Mutations in a minibinder designed against a PIN domain-containing protein from Micrococcales

Target sequence: MILLDTHVALWLLHDPGRIGPSARRALESAATVYFSPISLVETSVKRMIGRIDVPDDLDRIFVEQGLVALPLTPEHAVGVERFTSLARHDPFDRVLLAQAAVERCQLATADRRLLDLDLDWVIDARS

Starting binder sequence: MSWLERKVLEKKEEVKENQKKIPPEAYPVREEQLKYIDKTLEEVKFVKKQDRPLFQMKFMDQLQRFEKEIEKFMQ

Computed backbone of the complex, before any changes:
């Protein structure tokens, strides 16, 4: 099981060439590839302020492309406190990391701060 | 029509729009690329939902290979 961070989920739709060969093998081997509702919040907020150009039906597109929504639970939400070194990091990425930790799935990301935690279940989407 | 099928169609139109921007020496490669896209349009109709991300990645990889071959003529 693998959860995609927001950028990786968008790359899969619009720029899959950015996903490296090791990450592709992980996606191919995964029984389920997840996206999070928190990524929909992130893209919606950024679209409203003009920082990103994404479809307004992104949720339907993710599901149609075979991604499964990983519901956000209260345990996921408070789980952000598990990673004290990320206290000032982007809250969207913090929630994604917490979801993957609680659900015991891999997280695919290109975010250096998350990768530098040296967690073996956090994989580099570019490699 | 699925979102993935629409993406393949969009790429076909993009390739056709760019035909006149490549030298005539590259036309056979472009013709092969268009035949590949047409074959892909037929195949995409039968791709299971869970296989769609991998299908799209393979498609885009092959298109990039065609573009690299065409670039050899662009100098």
């Amino acid at each position: 099981m693998i959860l995609l961070d927001t950028h990786v989920a968008l790359w899969l739709l619009h720029d899959p060439g950015r996903i490296g060969p090791s990450a592709r093998r992980a996606l191919e081997s995964a029984a389920t590839v997840y996206f999070s509702p928190i990524s929909l919040v992130e893209t919606s907020v950024k679209r409203m302020i003009g920082r990103i150009d994404v479809p307004d039906d992104l949720d339907r597109i993710f599901v149609e492309q075979g991604l499964v929504a990983l519901p956000l639970t209260p345990e996921h939400a408070v789980g952000v406190e598990r990673f004290t070194s990320l206290a000032r990091h982007d809250p969207f990425d913090r929630v994604l990391l917490a979801q993957a930790a609680v659900e015991r799935c891999q997280l695919a990301t290109a975010d250096r701060r998350l990768l530098d935690l040296d967690l073996d279940w956090v994989i580099d989407a570019r490699s | 029509m699925s979102w993935l099928e629409r993406k393949v169609l969009e790429k076909k139109e993009e390739v056709k729009e760019n035909q006149k921007k490549i030298p005539p020496e590259a036309y056979p490669v472009r013709e092969e690329q268009l035949k590949y896209i047409d074959k892909t349009l037929e195949e995409v109709k039968f791709v299971k939902k869970q296989d769609r991300p991998l299908f799209q990645m393979k498609f885009m990889d092959q298109l990039q290979r065609f573009e690299k071959e065409i670039e050899k003529f662009m100098q």

All structures and binding effects described here were predicted by computation, and none was measured.

1. L4H, in the binder's first helix, gave a poorer predicted binder than the starting design. Neither sequence could be placed reliably on the target, so no contact accounted for the difference. The starting design remained the baseline.

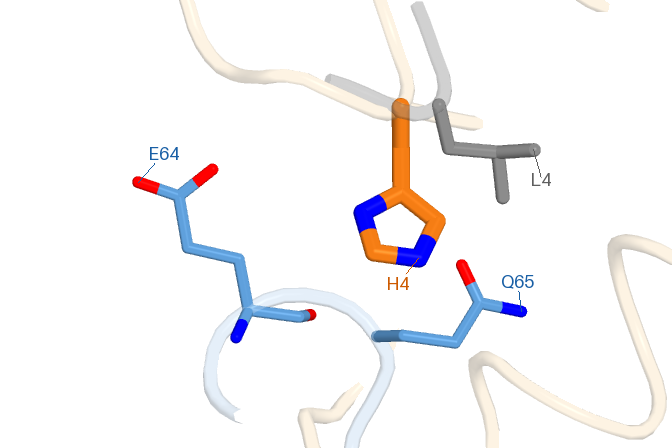
L4H near target E64 and Q65, with the old side chain in gray, the new one in orange and target residues in blue. In every panel, a dashed line is a polar contact in that particular model; the text counts only contacts that most of the models share.

2. With P53H, in the binder's third helix, predicted binding was far stronger, and the complex took on a well-defined arrangement. H53 packed against target L12, Q65 and L67 and hydrogen-bonded to the Q65 backbone through both its own backbone and its side chain. Proline has neither a backbone NH nor a polar side chain, so histidine probably supplied an anchor that had been missing. This variant became the baseline.

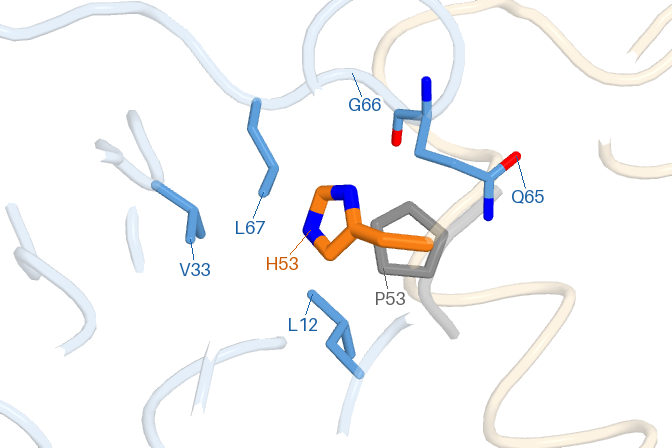
P53H among target L12, V33, Q65, G66 and L67.

3. K58R left predicted binding essentially unchanged. Neither residue made a lasting contact with the target from this third-helix position, and the positive charge was conserved. The baseline kept K58.

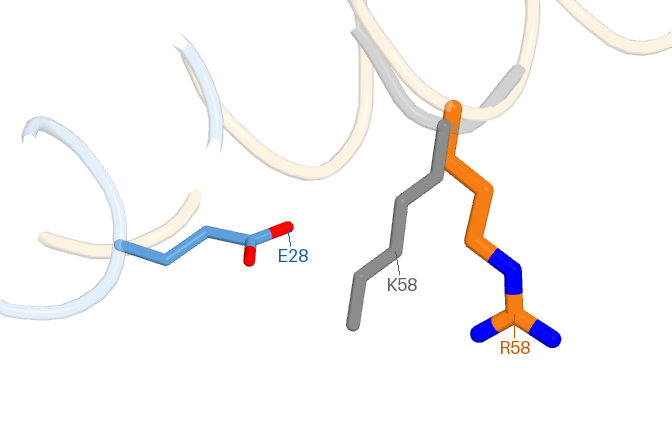
K58R shown with target E28.

4. R52N weakened predicted binding and was not kept. Like arginine, asparagine hydrogen-bonded to the backbone of target E64 and lay against Q65. The differences arose elsewhere: binder W3 lost its packing on target L13 and I61 and its backbone hydrogen bond to E64. W3 rested on E64 instead, and binder K49 formed a salt bridge with that glutamate. The shorter side chain may have let the binder settle less favorably.

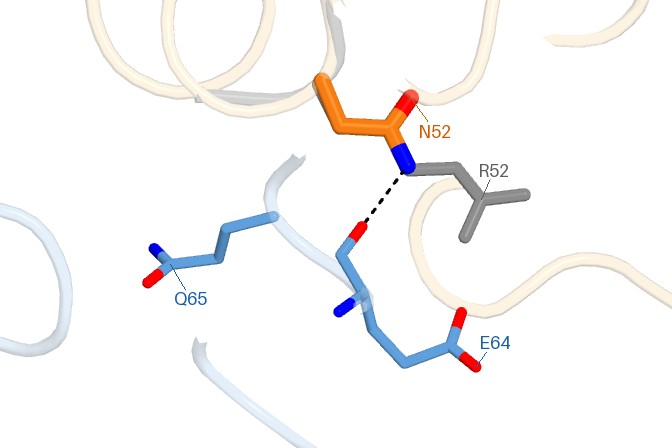
R52N beside target E64 and Q65.

5. L4T was a poorer predicted binder than the baseline. Leucine had only grazed target Q65, whereas threonine formed a hydrogen bond with it, so the contacts did not explain the loss. Threonine's lower helix propensity may have contributed. L4 was retained.

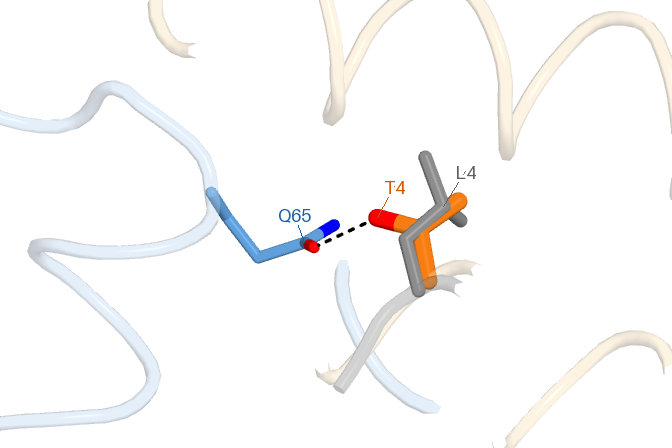
L4T beside target Q65.

6. Predicted binding was far weaker with K49Y/L54F, and the binder no longer had a reliable placement. In the baseline, K49 had packed on target V63 and E64 and shared a backbone hydrogen bond with G66, while L54 had lain against target L27 and E28. Either aromatic ring might have been too bulky for its place on the third helix, but their effects could not be separated. Both mutations were discarded.

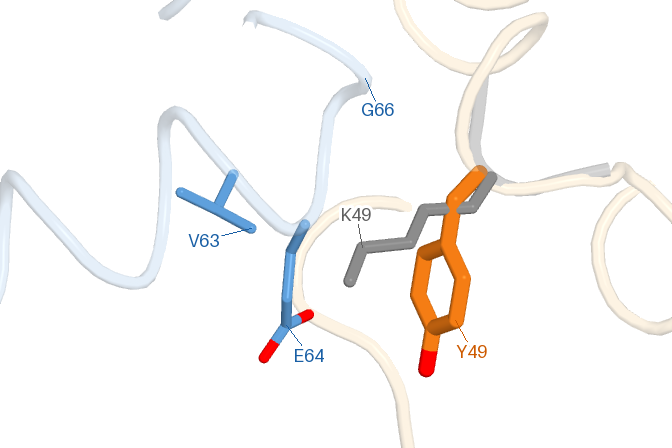
K49Y with target V63, E64 and G66, the variant laid onto the earlier design's pose.

7. K49Q produced a better predicted binder. Glutamine preserved the packing on target E64 and the backbone hydrogen bond with G66, and it replaced lysine's packing on V63 with a hydrogen bond to that residue's backbone. A slender, neutral amide seemed well suited to the exposed backbone where this target helix ends. The mutation joined P53H in the baseline.

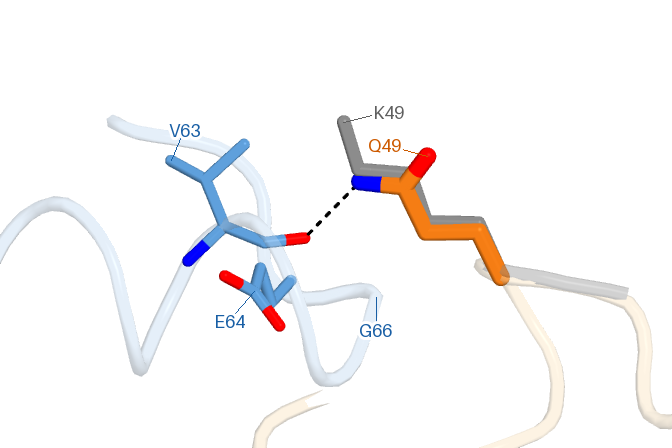
K49Q beside target V63, E64 and G66.

8. Q56F made no appreciable difference to predicted binding. From the third helix, glutamine had packed on target L13 and hydrogen-bonded to the L13 backbone and to Q65. Phenylalanine gave up both bonds and packed on L13 and P16, so the added nonpolar contact may have roughly offset the polar losses. The baseline was unchanged.

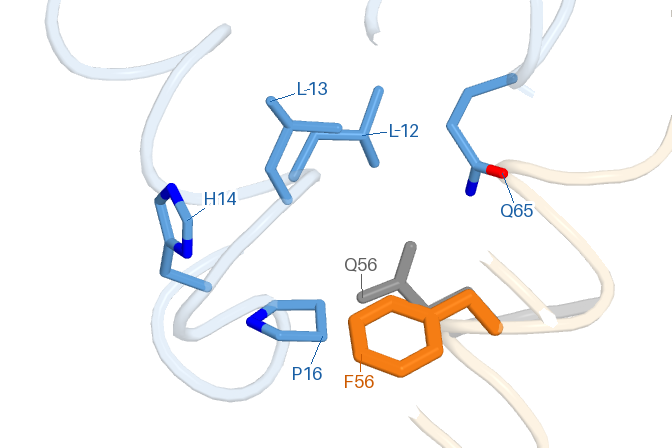
Q56F among target L12, L13, H14, P16 and Q65.

9. S2E/Q50L was a much poorer predicted binder, with no dependable position on the target. S2, in the binder's N-terminal loop, had only brushed target E64, and Q50, in the third helix, had only brushed G66. A glutamate near E64 could have been repelled, but these faint contacts did not establish which mutation was responsible. Neither was kept.

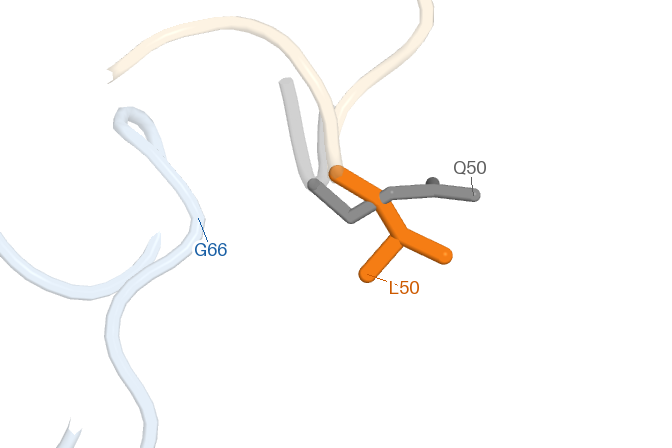
Q50L near target G66, the variant laid onto the earlier design's pose.

10. For W3Y, in the first helix, predicted binding was about the same as for the baseline. Tyrosine reproduced tryptophan's packing on target L13, I61 and Q65 and its backbone hydrogen bond to E64, and added a hydrogen bond to the L13 backbone. Meanwhile, binder R52 lost its bond to the backbone of target E64, which may have cancelled the gain. The baseline kept W3.

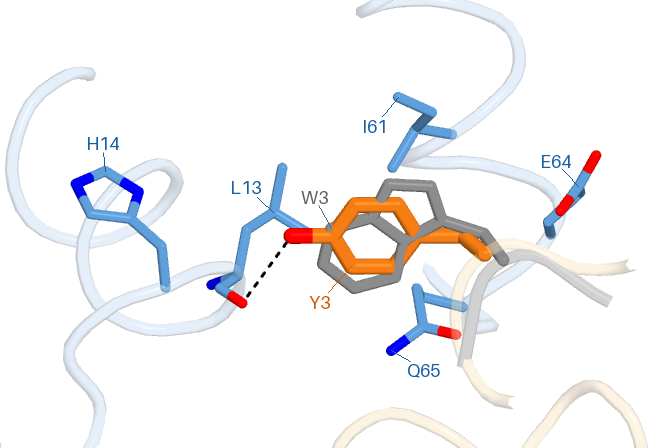
W3Y among target L13, H14, I61, E64 and Q65.

11. K7M/Q56F strengthened predicted binding. In the first helix, M7 made only glancing contact with target L13 and H14, as lysine had. F56 again gave up glutamine's hydrogen bonds but now packed on target H14 as well as L13 and P16. Binder W3 gained a hydrogen bond to the backbone of target L13 and packing on target P55. Since Q56F alone had been neutral, the gain required K7M, although that mutation was not tested separately. Replacing the charged lysine may have helped the neighboring rings settle against this largely nonpolar patch. Both mutations entered the baseline.

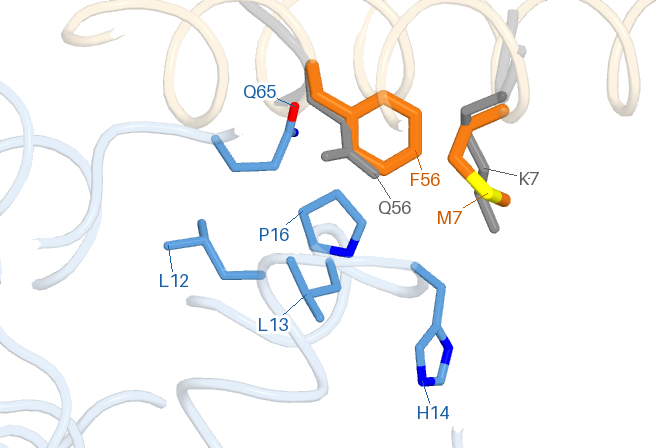
K7M/Q56F with target L12, L13, H14, P16 and Q65.

12. Predicted binding held steady with L4M. Methionine, like leucine, hardly reached target Q65, and binder F56 lost its contact with target H14 at no evident cost. Exchanging one nonpolar, helix-favoring residue for another appeared to matter little at this edge of the interface. The baseline kept L4.

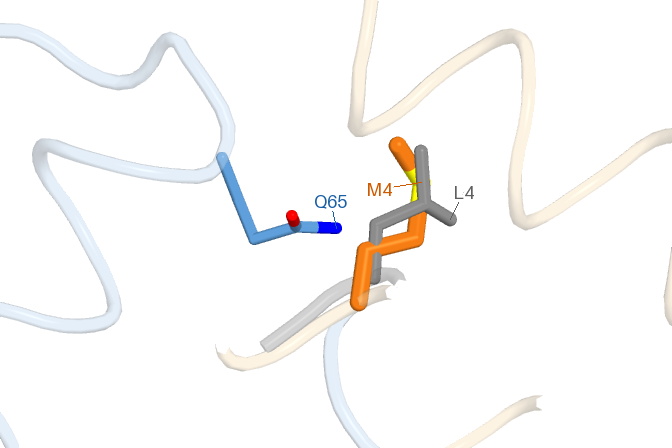
L4M near target Q65.

13. W3K/R6M gave far weaker predicted binding. W3 had packed on target L13, P55, I61 and Q65 and made hydrogen bonds with L13 and E64, whereas lysine kept only the I61 contact. R6M, also in the first helix, removed a positive charge close to target R60 but made no stable contact. Binder M7 gained packing on target Q65, and F56 lost it on H14. Loss of the aromatic ring was the likelier cause, although neither mutation was tested alone. Both were discarded.

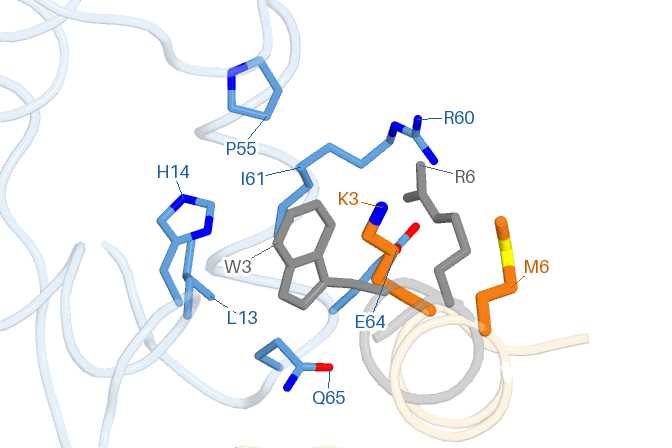
W3K/R6M with target L13, H14, P55, R60, I61, E64 and Q65.

14. R52Q made a much poorer predicted binder and was not adopted. Glutamine still lay against target Q65 but lacked the hydrogen bond to the E64 backbone. Binder W3 lost its bond to target L13 and its packing on P55, and binder F56 also came away from L13. New contacts with target E64, packing from W3 and a salt bridge from R6, did not compensate. As with R52N, the pattern suggested that arginine helped keep the binder seated over L13.

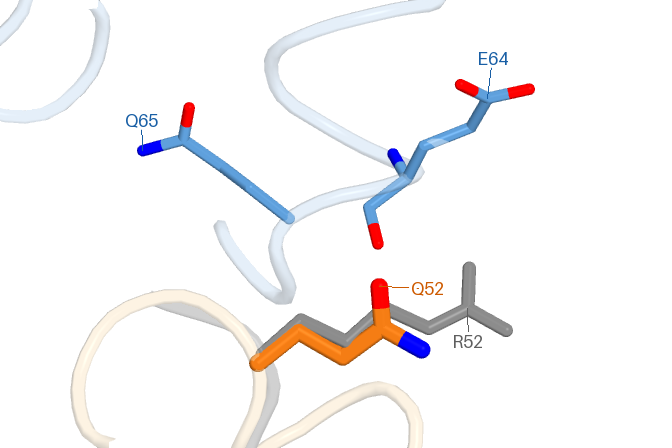
R52Q beside target E64 and Q65.

15. Predicted binding was far weaker after H53I. Isoleucine packed on target L12, Q65 and L67, but both of histidine's hydrogen bonds to the Q65 backbone disappeared, and binder M57 lost contact with target L27. Isoleucine has a backbone NH, so the earlier benefit of histidine probably went beyond removing proline and depended on the ring's shape and polarity. H53 was retained.

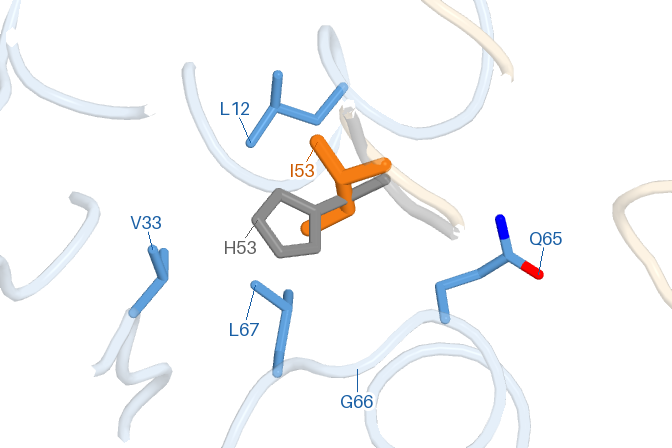
H53I among target L12, V33, Q65, G66 and L67.

16. R52K was a poorer predicted binder than the baseline. Lysine kept the positive charge and the packing on target Q65 but not the hydrogen bond to the E64 backbone. That bond could not be the whole explanation, since R52N had kept it and still fared worse. Arginine's combination of reach and a broad hydrogen-bonding group seemed to matter, and R52 stayed.

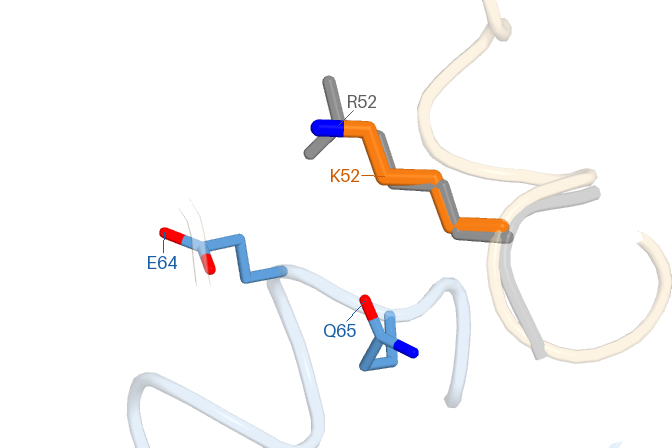
R52K beside target E64 and Q65.

17. With M57Y, predicted binding became far weaker, and no reliable complex emerged. Methionine had reached from the third helix to lie among target L12, P16, R24 and L27. Its flexible, nonpolar chain probably fitted a space that could not take a rigid ring with a hydroxyl group. The baseline kept M57.

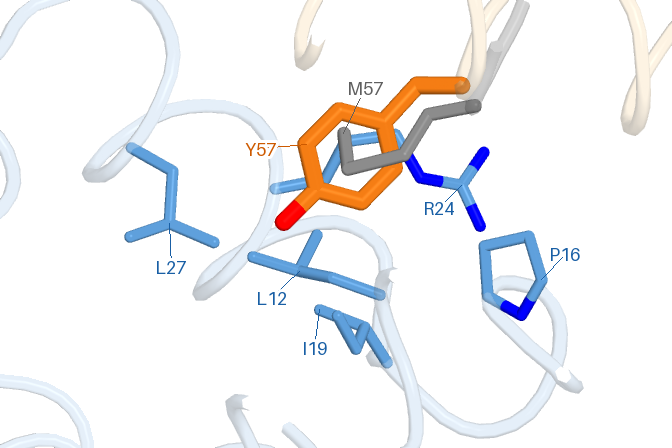
M57Y among target L12, P16, I19, R24 and L27.

18. W3Y, now made on the baseline containing K7M/Q56F, gave stronger predicted binding. Tyrosine retained the hydrogen bonds with target L13 and E64 and the packing on L13, I61 and Q65, losing only P55. Binder M7 now packed on target H14, and, unlike in variant 10, R52 kept its bond to the backbone of target E64. The smaller ring may have fitted better alongside M7 and F56, which would explain why the same mutation had earlier been neutral. It was carried into the baseline.

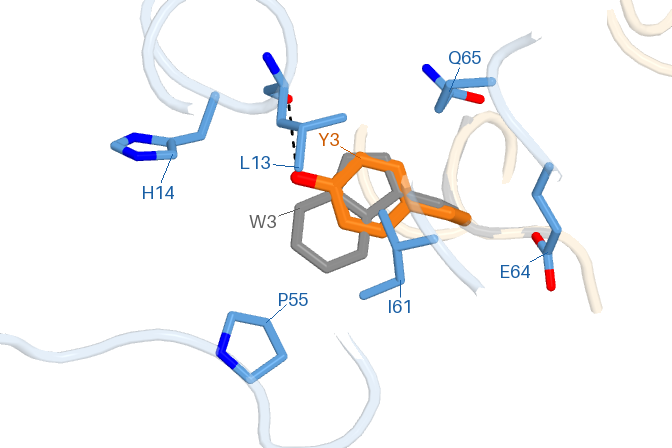
W3Y among target L13, H14, P55, I61, E64 and Q65.

19. Q49F/Q50H was a far poorer predicted binder and could not be positioned with confidence. Q49 had hydrogen-bonded to the backbones of target V63 and G66 and packed on E64, while Q50 had scarcely reached G66. Phenylalanine's side chain cannot replace the bond to V63, and the result echoed K49Y/L54F, but a second mutation clouded the interpretation in both cases. Neither mutation was kept.

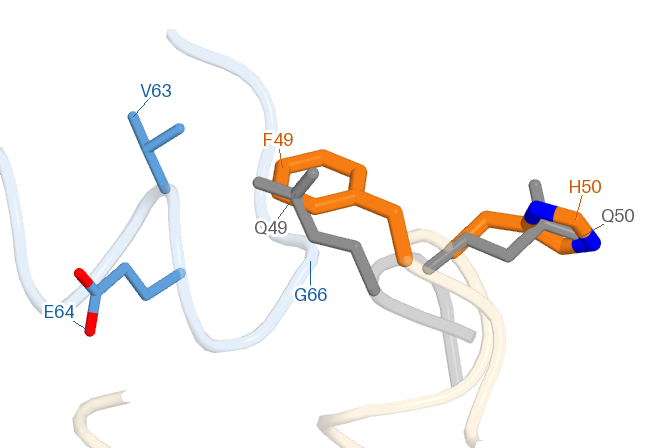
Q49F/Q50H with target V63, E64 and G66, the variant shown in close-up.

The best design was variant 18, carrying W3Y/K7M/K49Q/P53H/Q56F. It was a far better predicted binder than the starting design and had a confidently modelled interface.

Final binder sequence: MSYLERMVLEKKEEVKENQKKIPPEAYPVREEQLKYIDKTLEEVKFVKQQDRHLFFMKFMDQLQRFEKEIEKFMQ

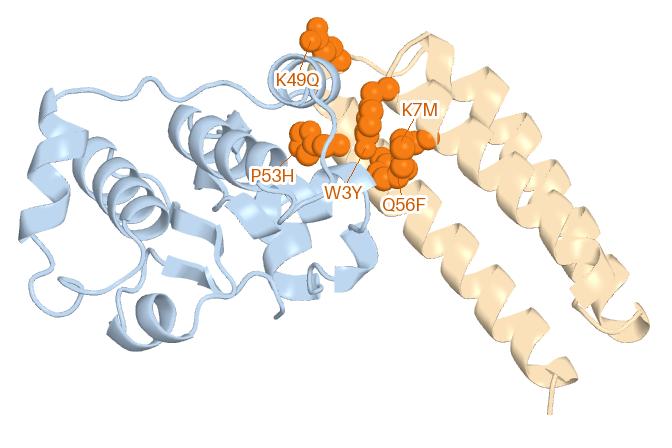
The final complex, with the target in pale blue, the binder in pale orange and the side chains that differ from the start as orange spheres.

Overall, the predictions favored a binder that hydrogen-bonded to the target backbone from V63 to G66. Histidine at binder position 53 gave the largest gain, bonding to target Q65 while packing on L12 and L67. Glutamine was preferred at 49, and arginine at 52 outperformed asparagine, glutamine and lysine.

The predictions also favored covering the neighboring, largely nonpolar surface. This took an aromatic residue at binder position 3 against target L13 and I61, preferably tyrosine once M7 and F56 lay over the L13–P16 patch, and a flexible methionine at 57 among target L12, P16, R24 and L27. The final interface also included binder L54 on target L27 and E28, binder M60 on target P16, and a salt bridge from binder D61 to target R24, none of which was tested individually.

The predictions argued against proline or isoleucine at binder position 53, tyrosine at 57, and histidine or threonine at 4. Aromatic residues at 49 or 54, lysine at 3 and the S2E/Q50L pair were also disfavored, although these were seen only in double mutants. An added hydrogen bond or salt bridge did not guarantee stronger predicted binding, particularly when the contacts around target L13 were lost.